# Shaping a minibinder for a DUF309 protein

The target is a DUF309 domain-containing protein from the Bacillaceae, possibly one domain of a longer chain. Its binding site is mostly helical, with aromatic and aliphatic side chains flanked by several arginines.

Target sequence: MYPPHYIAFLTYFHVERDYFECHEVLELEWKKQADPDRLSPWVILIQIAVGLYHERRGNEKGARILYSRVENRLRERCFHLEDLGINEKQVQQDMHERSHSVGQATFTDYDLPLCDPFLIAIIQQAKRSKQTSVLTYEQLVHKHRYHHNKKEKRKKPN

The starting binder, 65 residues long: MSELMRRVLELVADAYILDEQDVKELAENPDDLYVLLVAAKQYGFGNAEAISDELIKEFKEEINQ

Predicted starting complex, target first:
Amino acid sequence: MYPPHYIAFLTYFHVERDYFECHEVLELEWKKQADPDRLSPWVILIQIAVGLYHERRGNEKGARILYSRVENRLRERCFHLEDLGINEKQVQQDMHERSHSVGQATFTDYDLPLCDPFLIAIIQQAKRSKQTSVLTYEQLVHKHRYHHNKKEKRKKPN
Amino acid sequence: MSELMRRVLELVADAYILDEQDVKELAENPDDLYVLLVAAKQYGFGNAEAISDELIKEFKEEINQ
């Protein structure tokens, strides 16, 4: 059974296309470890999401740097993304293609190559039940961490 | 390596959760490092509060020498 924060990540990634929250939800859980492993599969997924965040906002060079680094790591070692229901070899190929197409094609959202029917079904059901009360496209694309007091009680954006 | 370069590498590695191999590669490609530093400040990744406009300017001047 997959951790709840991973299901949340997949929903942000595939349904909401909220790549900033993808990064936030995984980083929050990753940081809870006493000595977080920067070579974990969680970091691979975070870096893909941050790359997409930069590309959609027009930071082509930043996106290209991140996609290329993800591709290189996947080429050099196994991150066991199959344990997360993801076809790791396909991700490697996708990052290669995206790192070479940034700035030459119109941005398109990315679908992680899910290979577990359970995950595929969850995502398809979430797409069918999606509500329209979420952020506008402009709010989603330009979302970022607030300047703030450090207190936990923050009013949710609409 | 300079103290400024080391500090920038630390900030960027924290912002993007980079491993030691990434740090070594970025140290050899300071233009890429600069791009990630600016993006980290702009979008609030990692410890963005520690990335001042002065730090960015000093780093840009150093890598252009």

The structures and binding effects described here may be plausible, but they are predictions, not measurements.

The binder lays Tyr16, from its first helix, against target Val50 and Leu66. In the following loop, Ile17 nestles among target Glu27, Trp30, Arg38, Val43 and Ile46. Helix 2 faces target Arg69 and Arg73, while helix 3 and the next loop reach from target Ile65 to Phe20.

A script chooses the mutations, all in the binder. Each mutant is built on the incumbent, the best design so far, and compared with it.

## Helices 2 to 4

The first mutant is Leu26→Val, in helix 2, where the leucine rests against target Arg69. The change is predicted to hurt binding badly. Valine only grazes Arg69, and although binder Asp14 gains a salt bridge to target Lys31, binder Ala13 and Ile17 lose their contacts with target Arg38. The shorter, branched side chain may seat the helix differently.

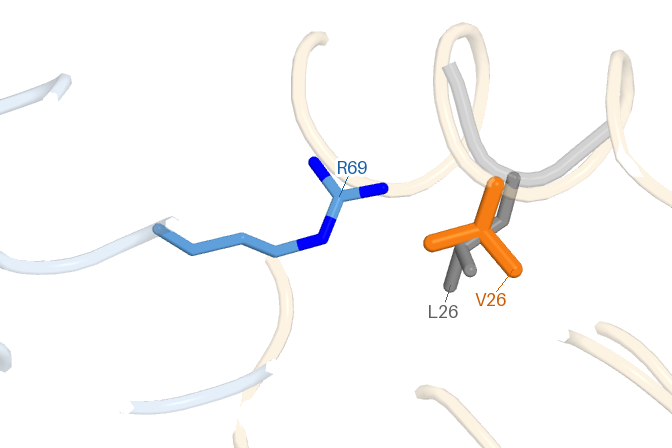
Leu26→Val beside target Arg69, with the old side chain gray, the new one orange and target residues blue. Throughout, dashed lines are the polar contacts of just the one model drawn; the discussion ignores those that don't recur across predictions.

Next comes Ala39→Ser + Ala48→Ser. Ala39, in helix 3, just brushes target His54 and Asn59, while Ala48 sits in a loop without lasting target contact. The pair strengthens predicted binding and becomes the incumbent. Ser39 hydrogen-bonds to target Asn59, and Ser48 stays uninvolved. A small hydroxyl finding a polar partner is a plausible cause, though neither mutation is tested alone.

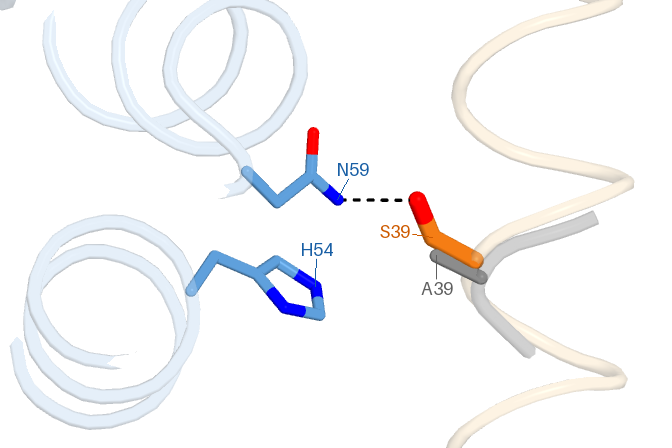
Ala39→Ser with target His54 and Asn59.

Lys60→Leu alters a helix 4 residue that lies away from the target. The predicted outcome is essentially no change in affinity. Leucine makes no contact either, which probably explains the indifference, and Lys60 stays.

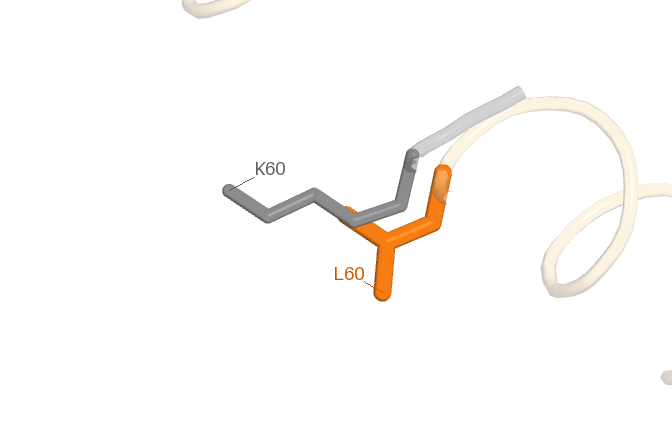
Lys60→Leu, with no target residue near enough to draw.

## The loop after helix 3

Lys24→Arg + Phe45→Ile combines a helix 2 position that makes no regular contact with a loop phenylalanine lying against target Phe20, His23, Val50 and His54. The change hurts modelled binding severely. Arg24 finds no partner, Ile45 keeps only a glancing contact with His54, and binder Tyr16 loses its hydrogen bond to that histidine. Lost packing may contribute, but this mutant cannot separate the two mutations.

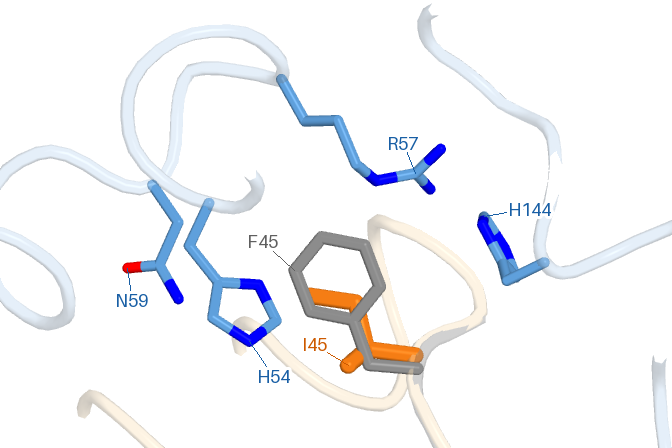
Phe45→Ile with target His54, Arg57, Asn59 and His144, the old binder overlaid on the new pose.

Phe45→Ile + Ala50→Leu replaces the same phenylalanine along with a loop alanine that does not engage the target. This pair is predicted to strengthen binding, and both mutations carry forward. Ile45 now sits against target Phe20 and Tyr53, and binder Tyr43 reaches target Asn59. Leu50 makes no lasting contact, though it might support the loop from within. Isoleucine's fit at position 45 seems to depend on the rest of the binder.

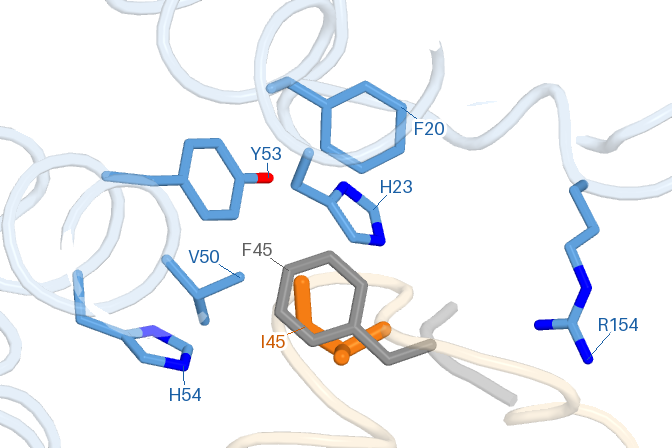
Phe45→Ile among target Phe20, His23, Val50, Tyr53, His54 and Arg154.

Glu49→Lys reverses a charge in the same loop, at a residue with no consistent target partner. The computed outcome is a gain of affinity, making this the new incumbent. Lys49 has no partner either, although binder Ile45 adds a contact with target Val50. The contacts explain little here, and an effect on loop shape or overall charge is possible.

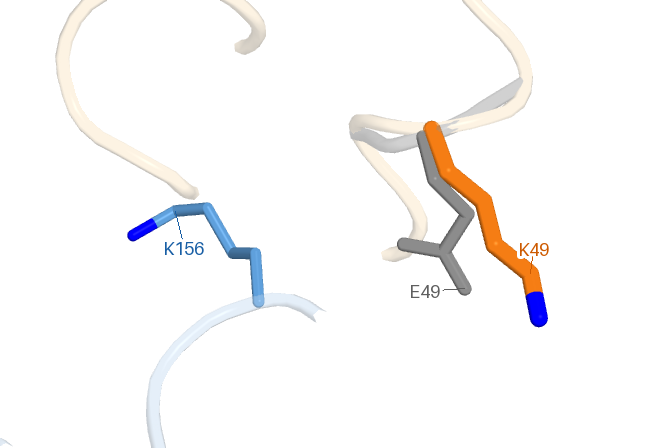
Glu49→Lys near target Lys156.

## The two loops and their neighboring helices

In Leu18→Gln + Glu25→Arg, the loop leucine hydrogen-bonds through its backbone to target Arg38. The helix 2 glutamate forms a salt bridge with target Arg69, while lying near the like-charged target Glu76. The change is predicted to hurt binding greatly, and no reliable bound arrangement emerges. Arg25 would face Arg69 with the same charge, but Gln18 could equally be responsible.

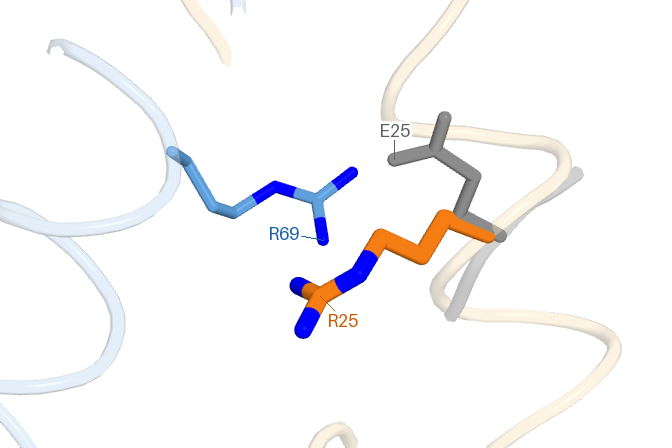
Glu25→Arg with target Arg69, the mutant overlaid on the incumbent's pose.

Ile45→Arg puts a charge where isoleucine meets target Phe20, Val50 and Tyr53. It weakens modelled binding. Arg45 keeps Phe20, touches target His23 and forms salt bridges with target Glu24 and Glu27, but leaves Val50 and Tyr53. Binder Asp14 loses its salt bridge to target Arg38, and binder Tyr43 its backbone hydrogen bond to Tyr53. The new ion pairs apparently do not repay what is given up.

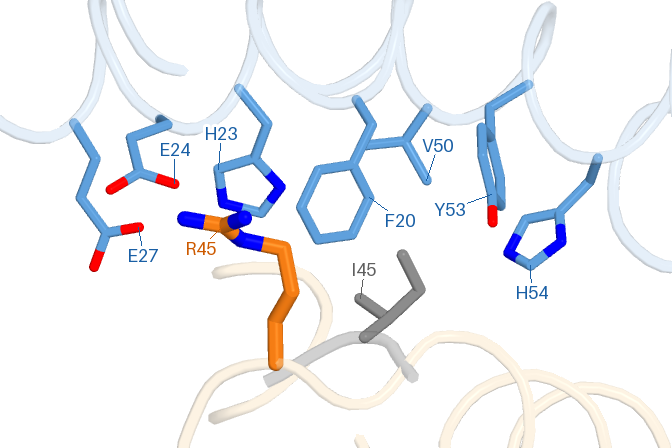
Ile45→Arg among target Phe20, His23, Glu24, Glu27, Val50, Tyr53 and His54.

Leu18→Met + Asp22→Arg changes the leucine bonded to target Arg38 and a helix 2 aspartate that bridges target Arg69 and Arg73. The predicted outcome is a large loss of affinity, with no trustworthy placement of the binder. A positive charge between two arginines is a likely liability, though the methionine's share is unknown.

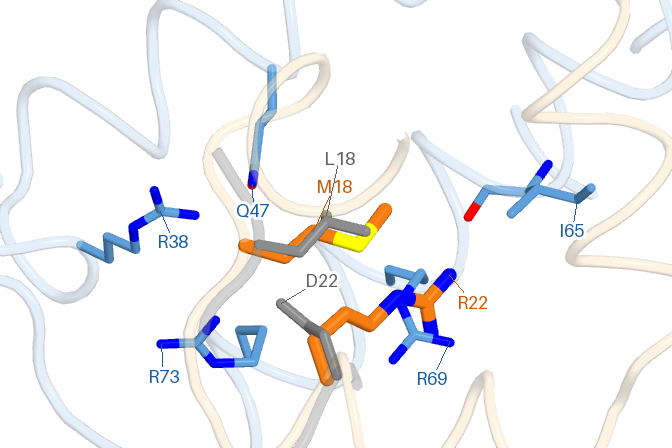
Leu18→Met + Asp22→Arg with target Arg38, Gln47, Ile65, Arg69 and Arg73, the mutant overlaid on the incumbent's pose.

Asp32→Leu swaps a helix 3 residue that leans on target Ile65. The change hurts computed binding badly, and the binder's position becomes uncertain. Leucine would seem a natural neighbor for isoleucine, so the contacts don't explain this. The aspartate may stabilize its own helix or complement nearby positive charge on the target.

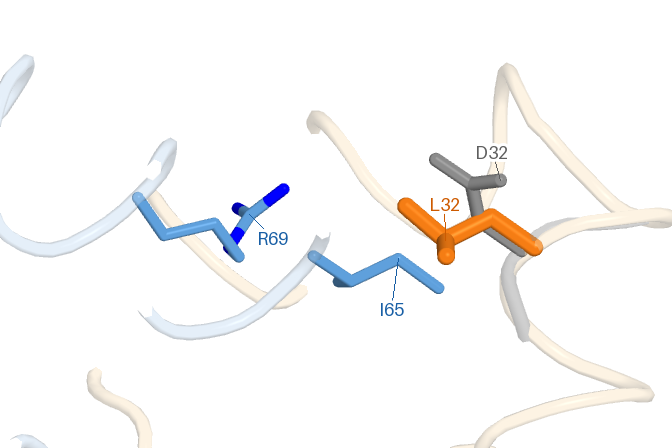
Asp32→Leu with target Ile65 and Arg69, the mutant overlaid on the incumbent's pose.

Leu18→Ala + Val35→Ala trims both the leucine at target Arg38 and a helix 3 valine touching target Lys61 and Ile65. The pair sharply weakens predicted binding, leaving no dependable model of the complex. Lost nonpolar bulk at either position could be the cause.

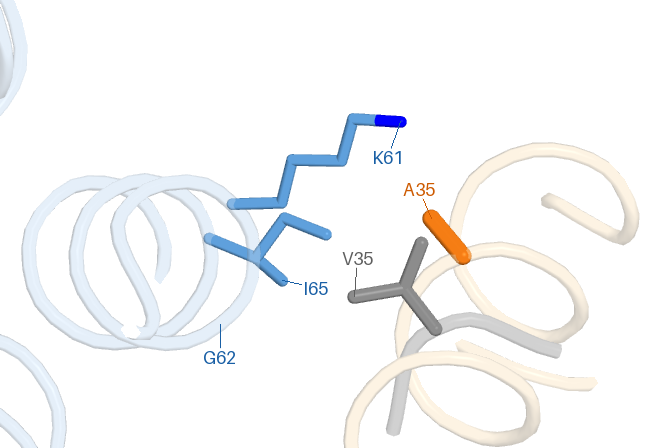
Val35→Ala with target Lys61, Gly62 and Ile65.

Leu18→Val changes only the leucine whose backbone binds target Arg38. The predicted outcome is a large loss of affinity. The binder moves, Val18 loses hold of the target, and the contacts of binder Ala13 with Arg38 and binder Asp19 with target Leu39 disappear. Any of the replacements could in principle make that backbone bond, so leucine's side chain probably matters for shaping the loop. That would also fit the glutamine, methionine and alanine mutants.

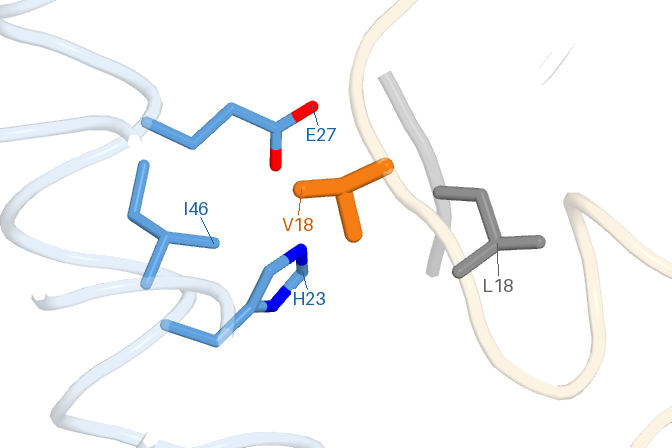
Leu18→Val with target His23, Glu27 and Ile46, the old binder overlaid on the new pose.

In Asp19→Tyr + Gln21→Glu, the loop aspartate touches target Leu39 and pairs with target Arg73, and the helix 2 glutamine hydrogen-bonds to target Glu76. The change is predicted to hurt binding severely. The binder settles differently, with Tyr19 among target Glu27, Trp30, Arg38, Val43 and Ile46, the pocket Ile17 fills in the incumbent. Glu21 merely skims Arg73, and backbone bonds to Arg38 and target Gln47 are lost. Tyrosine may compete for the pocket, while Glu76 may repel the new glutamate.

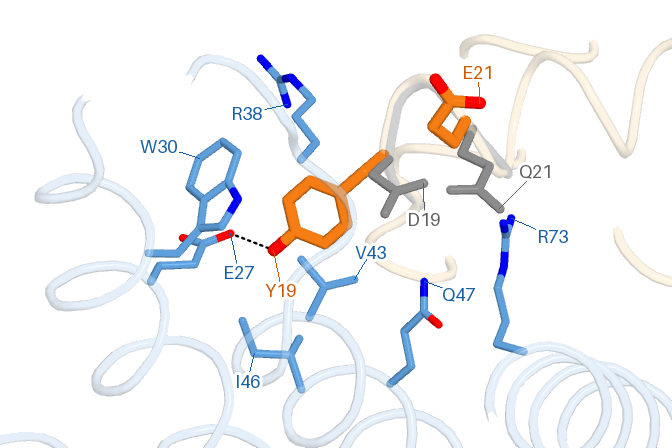
Asp19→Tyr + Gln21→Glu with target Glu27, Trp30, Arg38, Val43, Ile46, Gln47 and Arg73, the old binder overlaid on the new pose.

Ser48→His revisits a loop position that has no steady partner. It leaves predicted binding about unchanged, so Ser48 remains. Histidine also stays clear of the target. Binder Ile45 loses touch with target Val50, suggesting that this contact alone is not decisive.

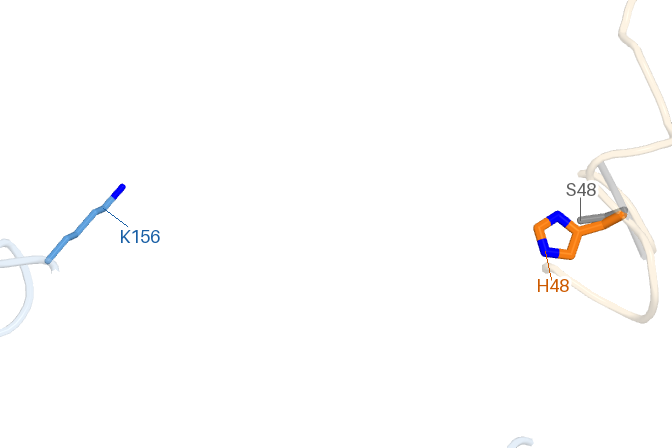
Ser48→His near target Lys156.

## The faces of helices 2 and 3, and the adjoining loop

Asp22→Glu + Leu36→Met alters the aspartate bridging target Arg69 and Arg73 and a helix 3 leucine lying against target Ile65. The computed outcome is a steep loss of affinity, without a credible binding arrangement. Both swaps preserve chemical character, so length or shape may matter at one or both positions.

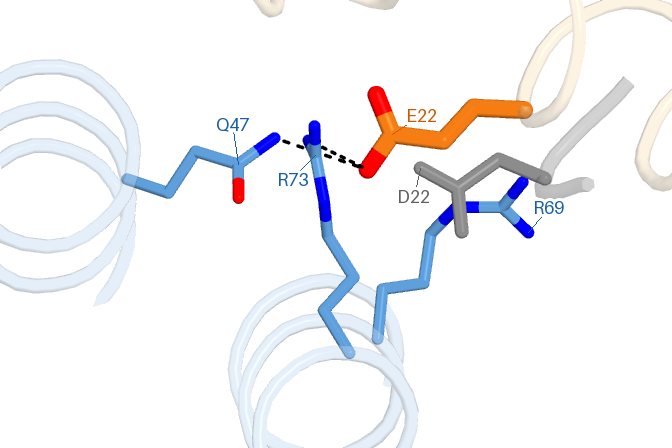
Asp22→Glu with target Gln47, Arg69 and Arg73.

Glu25→Asp + Ser39→Gln shortens the acid paired with target Arg69 and lengthens the residue bonded to target Asn59. The change hurts modelled binding greatly. Asp25 no longer engages the target, while Gln39 keeps the hydrogen bond and presses against Asn59. The binder is displaced, losing the bonds from its Tyr16 to target His54 and its Leu18 to target Arg38. Too little reach at 25 or too much bulk at 39 could account for it.

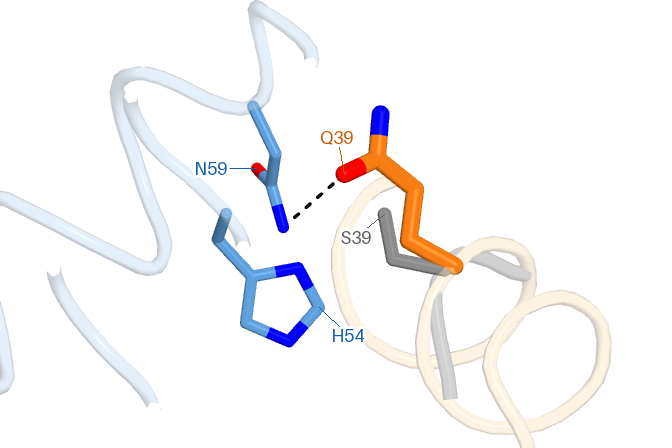
Ser39→Gln with target His54 and Asn59, the old binder overlaid on the new pose.

Leu36→Phe + Ile45→Glu replaces the leucine on target Ile65 and the isoleucine on target Phe20, Val50 and Tyr53. The pair is expected to weaken binding drastically, and the binder cannot be placed with confidence. Phenylalanine may crowd Ile65, and glutamate would bring a negative charge to a nonpolar patch near target Glu24 and Glu27.

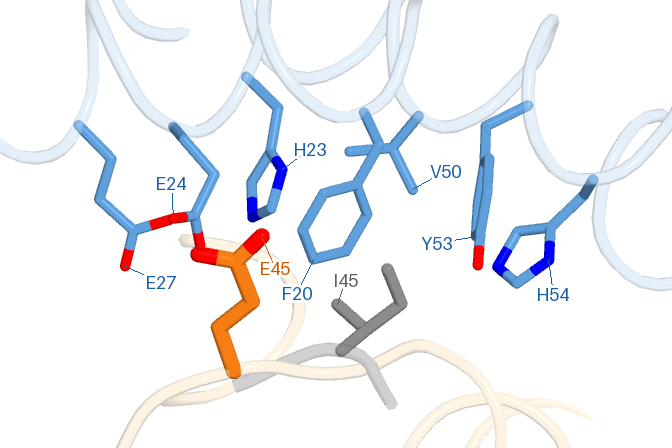
Ile45→Glu among target Phe20, His23, Glu24, Glu27, Val50, Tyr53 and His54, the mutant overlaid on the incumbent's pose.

## What the target asks of a binder

The best design carries Ala39→Ser + Phe45→Ile + Ala48→Ser + Glu49→Lys + Ala50→Leu. It is predicted to bind far better than the start, through a confidently modelled interface.

Final sequence: MSELMRRVLELVADAYILDEQDVKELAENPDDLYVLLVSAKQYGIGNSKLISDELIKEFKEEINQ

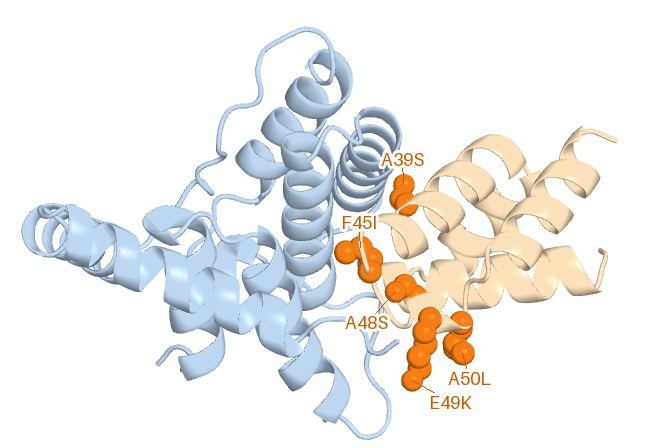
The final complex, with the target pale blue, the binder pale orange and side chains that differ from the start as orange spheres.

The predictions favor preserving the binder's Ala13 to Asp19 stretch, which bonds to target Arg38 and Gln47. Tyr16 and Ile17 supply nonpolar bulk there, though neither was mutated, and leucine is preferred at 18. Facing target Arg69 and Arg73, the models favor the existing acids Asp19, Asp22 and Glu25, on evidence from paired mutations, together with Leu26.

Along helix 3, they favor keeping Asp32, Val35 and Leu36 against target Ile65, a small hydrogen-bonding side chain at 39, and the unmutated Tyr43 against target Tyr53 and His54. Position 45 appears to suit a nonpolar residue, with isoleucine doing well alongside Leu50. Lysine is preferred to glutamate at 49, while 48 and 60 tolerate the swaps tried.

The predictions argue against positive charge facing the arginines, charge at 45, and valine at 18 or 26. They also advise caution with seemingly conservative swaps at the interface, where a side chain's reach and shape may count as much as its chemistry.